Student: The target is a Mov34/MPN/PAD-1 family protein from Nitrososphaerota, possibly just one domain of it. Its sequence is: MDDWQSNRRIVLPKSIAIKKHHLDTLVKHAKSTFPDESCALLFGKDEDDQVKISEVFLVENSQKSQTQFSISNEDLIRGYRDAESAGLDVVGIFHSHPHSEAAPSAMDKRFMEVNPVVWVIFSNKSGQFKAYVLENEAVPLTIKIV

The starting design is a 76-residue minibinder: EDLADALRALSERQLVHLLAMMVAQLEALGVSPEVRERIYQAAEEVKNSPDKREALREAIKLVVRFEAEIEEERRQ

Modelled complex:
Amino acid sequence: MDDWQSNRRIVLPKSIAIKKHHLDTLVKHAKSTFPDESCALLFGKDEDDQVKISEVFLVENSQKSQTQFSISNEDLIRGYRDAESAGLDVVGIFHSHPHSEAAPSAMDKRFMEVNPVVWVIFSNKSGQFKAYVLENEAVPLTIKIV
Amino acid sequence: EDLADALRALSERQLVHLLAMMVAQLEALGVSPEVRERIYQAAEEVKNSPDKREALREAIKLVVRFEAEIEEERRQ
Repeated sequence: MDDWQSNRRIVLPKSIAIKKHHLDTLVKHAKSTFPDESCALLFGKDEDDQVKISEVFLVENSQKSQTQFSISNEDLIRGYRDAESAGLDVVGIFHSHPHSEAAPSAMDKRFMEVNPVVWVIFSNKSGQFKAYVLENEAVPLTIKIV
Repeated sequence: EDLADALRALSERQLVHLLAMMVAQLEALGVSPEVRERIYQAAEEVKNSPDKREALREAIKLVVRFEAEIEEERRQ
């Protein structure tokens, strides 16, 4: 299982960098999708100590659920293609928790184990963003607004 | 645009990450042991393939078919 995932990080990042404008876009997306979970892909570059997010790619939650999200295969494929065309990588996943804190659920942690991207979570309840990356468990990252 | 055309532009690294995300979501839907084994077999075929990009594209197509089958079963 781990062999085809050999693109795992050698050095875990300590922070993400993201512009205020992109955070505002994600909040608007989370509010307009409420009470369902919202989601987005995060495009950027992975630079050892920091993941720099330079674009957000808004998608619909195909689950239409308050407690789960998924991204359609069509939107996933379109997202990866658009990132490649822009000279960027898909470096992160965003989703929102309408009714709970910005902490990863058990389901979120399973996704993190398989996919070595940064996870950014927004809570409609608290209004806070948190960011995480996988190690043996979810490790919080500093969010640097640039 | 059909699936083959959409995947053609992706680099090997992009295809690996896309497949990982799709597998994670497929497993969240609740896959049978048989489907899980076939996913593992597809991953082994990628590892052993002389044409990694083509093997990854085929694996992605397989996951798309499994997801469609699971969604159809849930409607019935």

How does it sit?

Tutor: All structures and outcomes here are computed predictions, with no measurements behind them. The binder's second helix makes most of the contacts. Its H17, L18, M21 and M22 cover target N73, L76, I77 and Y80, while its A24 and Q25 reach target F111. Binder L10, in a loop, rests against target Y80 and R81, and the fourth helix meets target N73.

Student: I only have budget for swaps that improve binding. Does a step with Q14->L, A24->I and E67->Y qualify?

Tutor: It doesn't; predicted binding is flat, so the start stays. Binder L14 trades a hydrogen bond to target E84 for nonpolar contact with Y80 and E84. I24 additionally reaches target N115, and Y67 leans on target N73 instead of hydrogen bonding to it. The added contact may just offset the lost bonds.

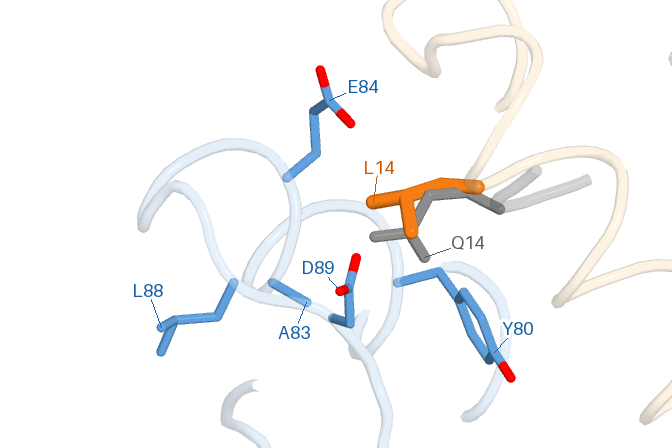
Q14->L near target Y80 and E84, with the old side chain gray, the new one orange and target residues blue. Throughout, dashed lines are the polar contacts of just the one model drawn; the text counts only contacts that most of the models share.

Student: How would you rate H17->R?

Tutor: Beneficial, most likely, and it becomes the best design so far. Histidine lies against target Y80. Arginine keeps that contact, reaches target V117, forms a salt bridge with D46 and hydrogen bonds to the V90 backbone. Its length and charged tip probably outweigh having target R9 nearby.

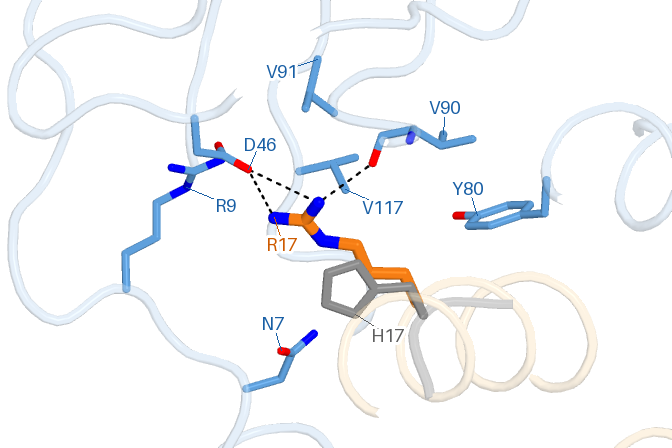
H17->R among target R9, D46, Y80, V90 and V117.

Student: Does A20->M help or hurt?

Tutor: It hurts in the prediction, so it is dropped. Alanine touches target W4, and methionine adds N7 and V114. But binder R17 loses its salt bridge and binder M21 leaves target F69, suggesting that the longer chain unsettles its neighbours on the second helix.

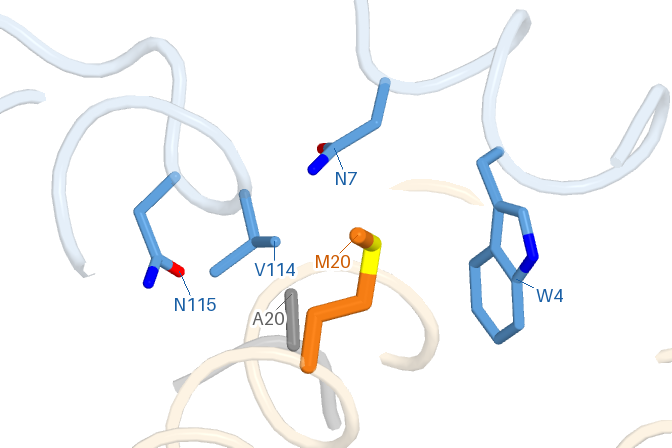
A20->M beside target W4, N7 and V114.

Student: Do A6->P, Q14->E and Q25->R improve binding, or are they a liability?

Tutor: A large predicted liability, and none is kept. Binder P6 settles against target I77, and R25 gains hydrogen bonds to target S62 and S70 but leaves F111. E14 loses contact with target Y80 and brings negative charge near D89. Binder R17 also loses its salt bridge and backbone bond. Proline may strain the first helix too, but the swaps can't be judged separately.

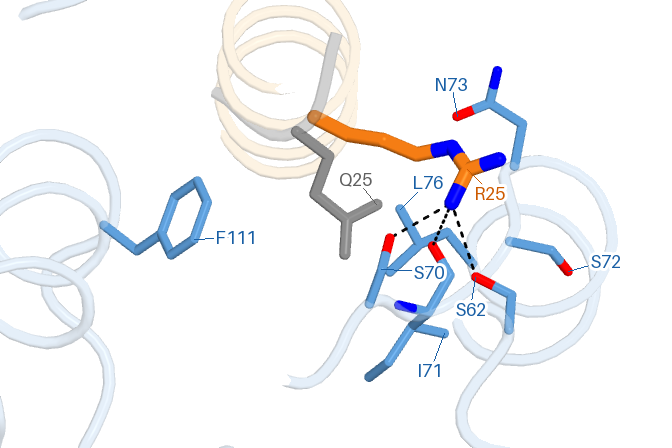
Q25->R with target S62, S70, I71, S72 and F111.

Student: Does L10->Y earn a place in my budget?

Tutor: It doesn't; predicted binding falls sharply. Leucine nestles against target Y80 and E84. Tyrosine keeps Y80 and hydrogen bonds to the backbone of target I77 and R81, but binder Q14 shifts off Y80. The ring may be too bulky for this loop position, despite its new bonds.

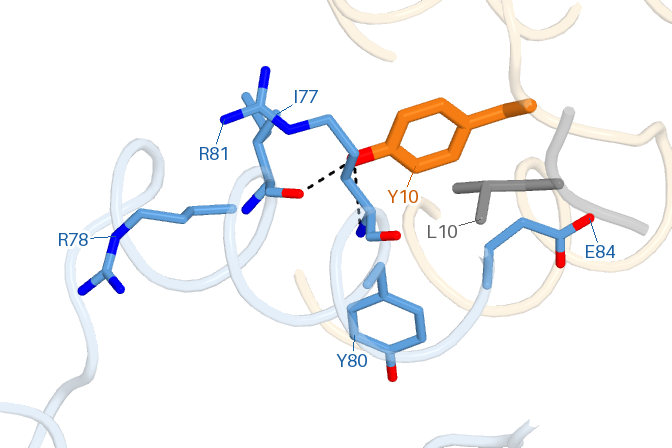
L10->Y beside target I77, Y80, R81 and E84.

Student: What is your rating of Q14->D, L18->I and M21->L?

Tutor: Beneficial, by the prediction, and all three join R17 in the best design so far. Binder I18 keeps target L76 and Y80 but releases I77. L21 keeps target L76 and exchanges F69 and I93 for F111. Branched, nonpolar side chains may fit this patch more snugly, though no swap is isolated. The gain comes even though D14, still against target Y80, is near the like charge of E84, and R17 loses its bonds to target D46 and V90.

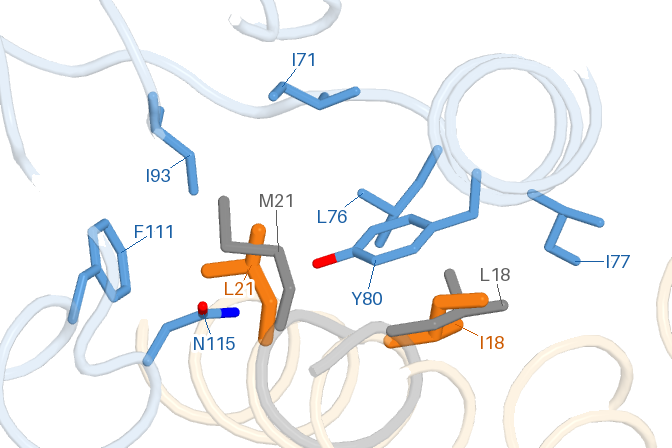
M21->L and L18->I with target L76, I77, Y80, I93 and F111.

Student: Do A6->M, V16->R and E73->R help or hurt?

Tutor: Neither, as modelled, so they are set aside. Binder M6 extends from target R81 to I77 and R78. R16 keeps target W4 and gives up N7 for a hydrogen bond to the D3 backbone. Binder position 73 has no lasting target contact either way.

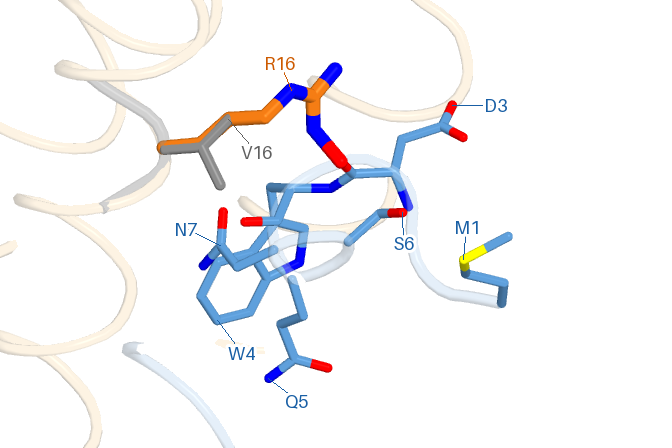
V16->R near target D3, W4 and N7.

Student: Is V16->R alone an improvement or a liability?

Tutor: Neither; it is predicted to be neutral, and valine stays. The same trade of target N7 for the D3 backbone appears, and binder V23 and A43 pick up target W4. The target's N-terminal end may be too mobile for these contacts to count for much.

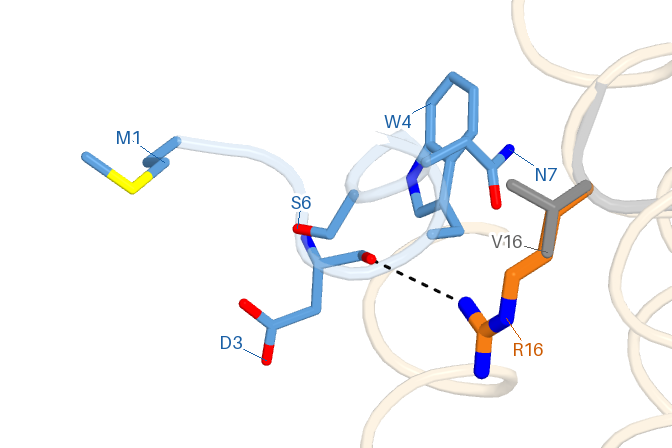
V16->R alone, with target D3, W4 and N7.

Student: Would A9->V, E12->V and L19->I qualify for my budget?

Tutor: They wouldn't; expected binding is level, and we pass on them. Binder V9 only grazes target R81, which alanine rests against. V12 loses target S6, and I19 loses target M1. Those contacts seem dispensable.

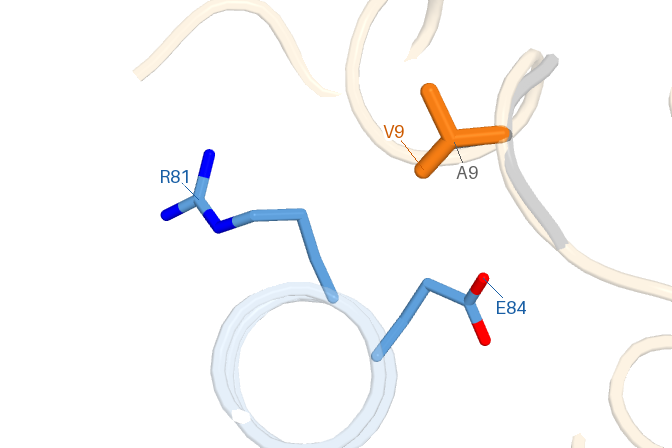
A9->V near target R81 and E84.

Student: Rate A9->P, F66->V and E67->S.

Tutor: Beneficial, most likely, and all three enter the best design so far. Binder position 9 moves from target R81 to E84, and proline may stiffen its loop. S67 keeps the hydrogen bond to target N73 with a shorter, uncharged side chain. Position 66 stays clear of the target. Binder R17 also gains a bond to the target N7 backbone, and M22 reaches target I77. No single swap can take the credit.

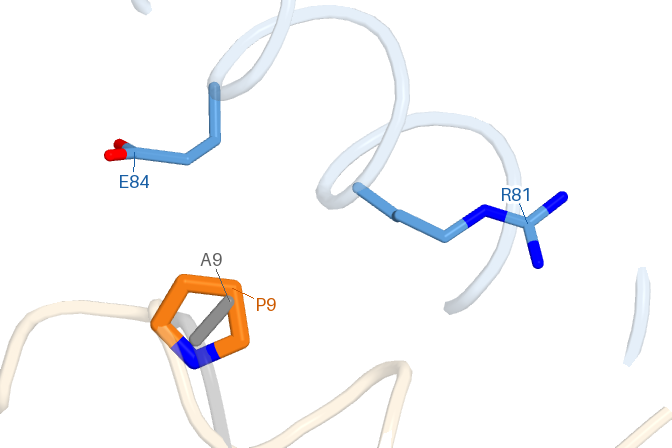
A9->P next to target R81 and E84.

Student: Will V16->M, A20->L and L29->N help or hurt?

Tutor: Neither, in the prediction, so none is adopted. Binder M16 touches target W4 and N7, as valine does. L20 adds target M1 to V114, and N29 turns a glancing contact with target Q63 into a hydrogen bond. So a larger residue at binder position 20 can be tolerated, at least in this company.

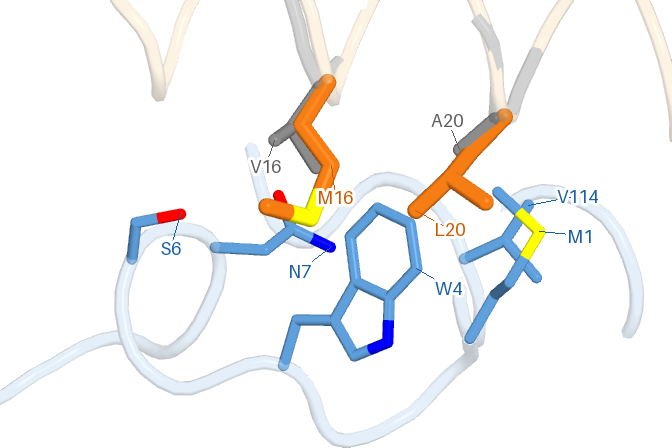
V16->M and A20->L with target M1, W4, N7 and V114.

Student: Do E12->D, L19->I and L29->D improve binding, or weaken it?

Tutor: Neither; they are predicted to be neutral and aren't kept. Binder D12 loses faint contacts with target W4 and S6, I19 gains W4, and D29 hydrogen bonds to target Q63. Binder R17 loses its bonds to target N7, which may cancel the gains.

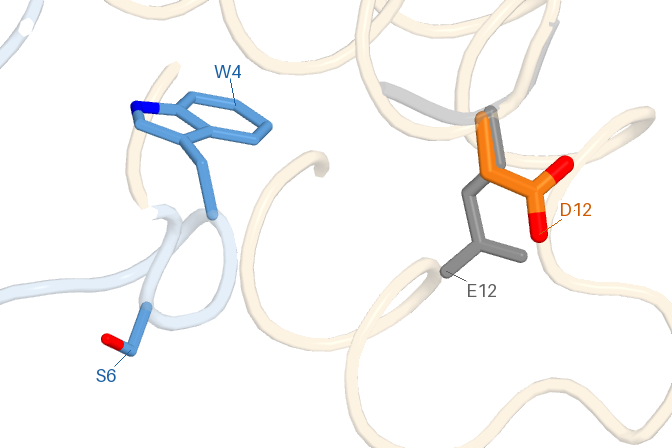
E12->D near target W4 and S6.

Student: Are E12->S, D14->V and A20->E worth my budget?

Tutor: No; predicted binding goes down, so they are dropped. Binder S12 is out of contact, and V14 keeps target Y80 without the like-charge clash. E20 leaves target V114 for Q5 and the S6 backbone, while binder L10 slips off target Y80 and E84. Those lost nonpolar contacts may outweigh the charge relief.

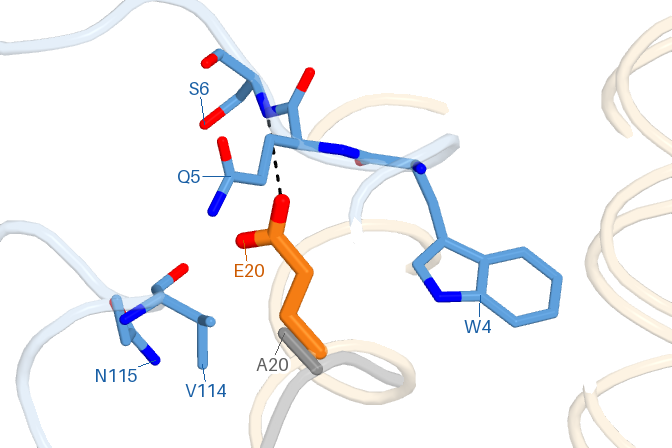
A20->E with target Q5, S6 and V114.

Student: How do R17->E, L21->R and V64->Y rate?

Tutor: Neutral, most likely, leaving the best design so far unchanged. Binder E17 loses target N7 and V117 but hydrogen bonds to Y80. R21 keeps target L76 and F111, adds F69 and bonds to N115, while Y64 extends from target N73 to I77. Arginine's long nonpolar stem may stand in for leucine, with the new contacts compensating for losses at position 17.

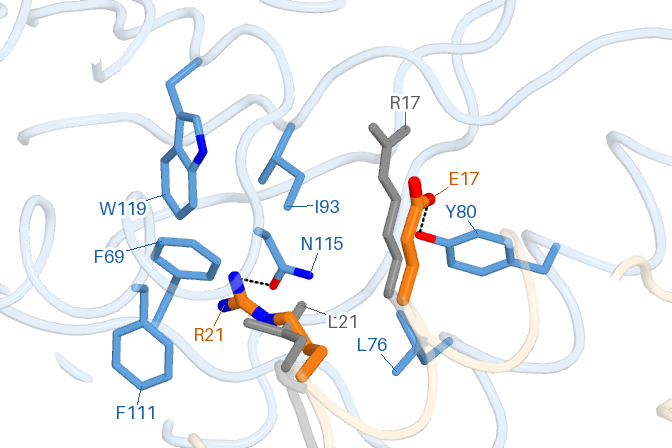
R17->E and L21->R among target F69, L76, Y80, F111 and N115.

Student: Do A6->K, L7->Y and V46->G help or hurt?

Tutor: They hurt badly in the prediction and are discarded. Binder K6 gains a hydrogen bond to target R81 through its own backbone, Y7 touches target I77 as leucine does, and G46 loses target W4. Binder A28 also leaves target F111. These changes hardly explain so large a drop, though glycine could destabilize the third helix.

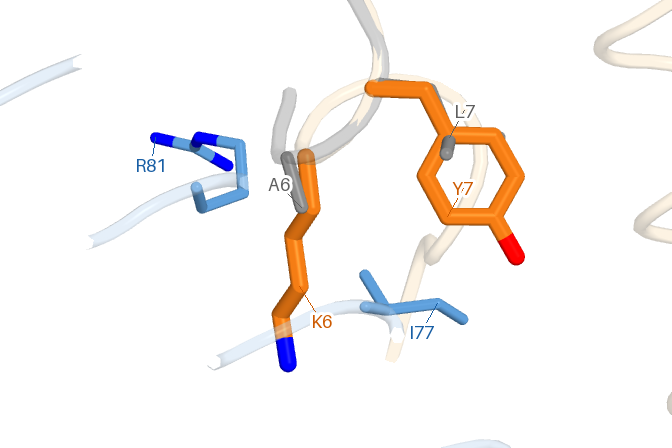
A6->K and L7->Y beside target I77 and R81.

Student: Are M22->W, A28->V and L56->M an improvement or a liability?

Tutor: A serious predicted liability, so they go no further. Binder M22 spans target N73, L76 and I77, whereas tryptophan hydrogen bonds to N73 and loses the other two. V28 keeps target M107 and F111, and position 56 stays off the interface. A rigid ring that can't follow the nonpolar surface is a plausible cause, though it isn't tested alone.

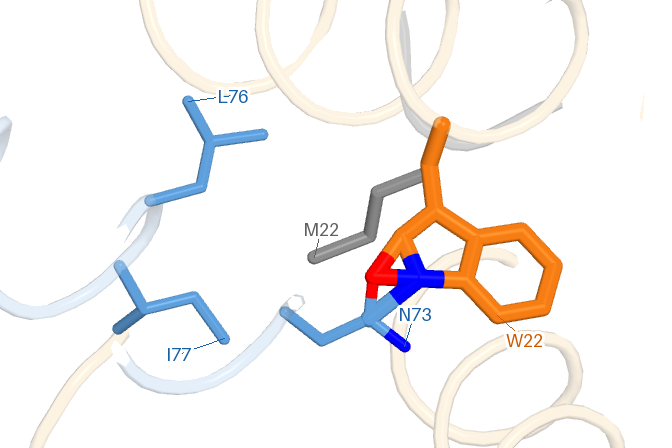
M22->W with target N73, L76 and I77.

Student: Do A24->L, Y40->R and E72->A make my budget?

Tutor: They don't; computed binding is flat, and nothing carries forward. Binder L24 adds target R110 and V114 to F111, but binder A28 loses target M107 and F111, so contact may simply be redistributed. Binder positions 40 and 72 remain away from the target.

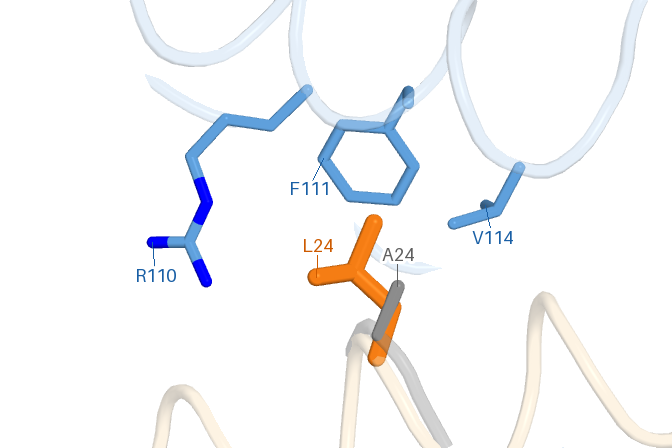
A24->L beside target R110, F111 and V114.

Student: Rate A6->M, L7->I and L56->M.

Tutor: Neutral, most likely, and not kept. Binder M6 turns a light brush with target I77 and R81 into fuller contact, I7 holds target I77 as leucine does, and M56 stays off the target. Binder R17 loses its bond to the target N7 backbone, perhaps offsetting any gain.

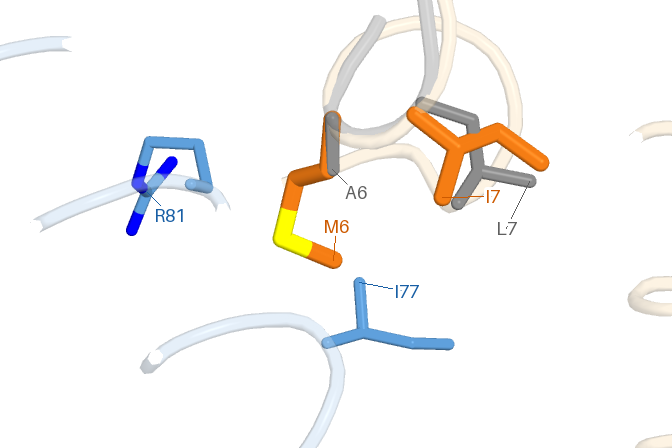
A6->M and L7->I near target I77 and R81.

Student: Which design is best overall?

Tutor: The one carrying A9->P, Q14->D, H17->R, L18->I, M21->L, F66->V and E67->S. Its interface is confidently modelled, and it is predicted to bind far better than the start: EDLADALRPLSERDLVRILALMVAQLEALGVSPEVRERIYQAAEEVKNSPDKREALREAIKLVVRVSAEIEEERRQ

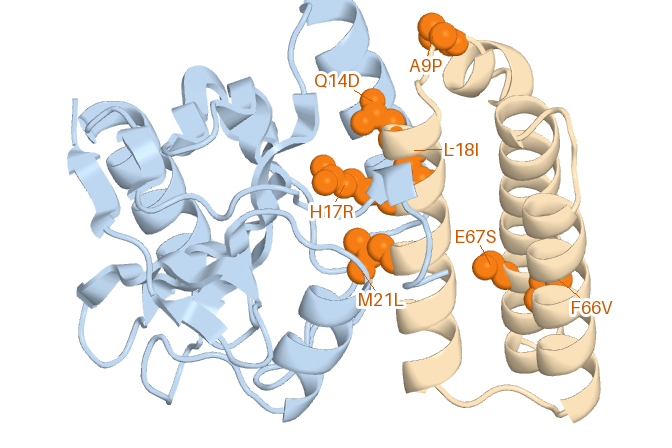
The whole final complex, with the target pale blue, the binder pale orange and side chains that differ from the start as orange spheres.

Student: What does this target want from a binder?

Tutor: The predictions favor nonpolar coverage of target L76, I77, Y80 and F111, supplied by binder L10, I18, L21 and M22, with L3 and L7 alongside and alanine sufficient at 24 and 28. They favor arginine over histidine at binder position 17, although glutamate is tolerated alongside other swaps. Binder Q25 and S67 provide uncharged hydrogen bonds to the target I71 backbone and N73, and proline suits the loop at 9, though none of these is tested alone.

They disfavor tyrosine at binder position 10 and methionine at 20. Tryptophan at 22, arginine at 25 and glycine at 46 are suspect, but only appear in combinations. Extra contacts with the target's N-terminal end or Q63 bring no predicted gain, and a new hydrogen bond seems a poor trade for disturbing the nonpolar center.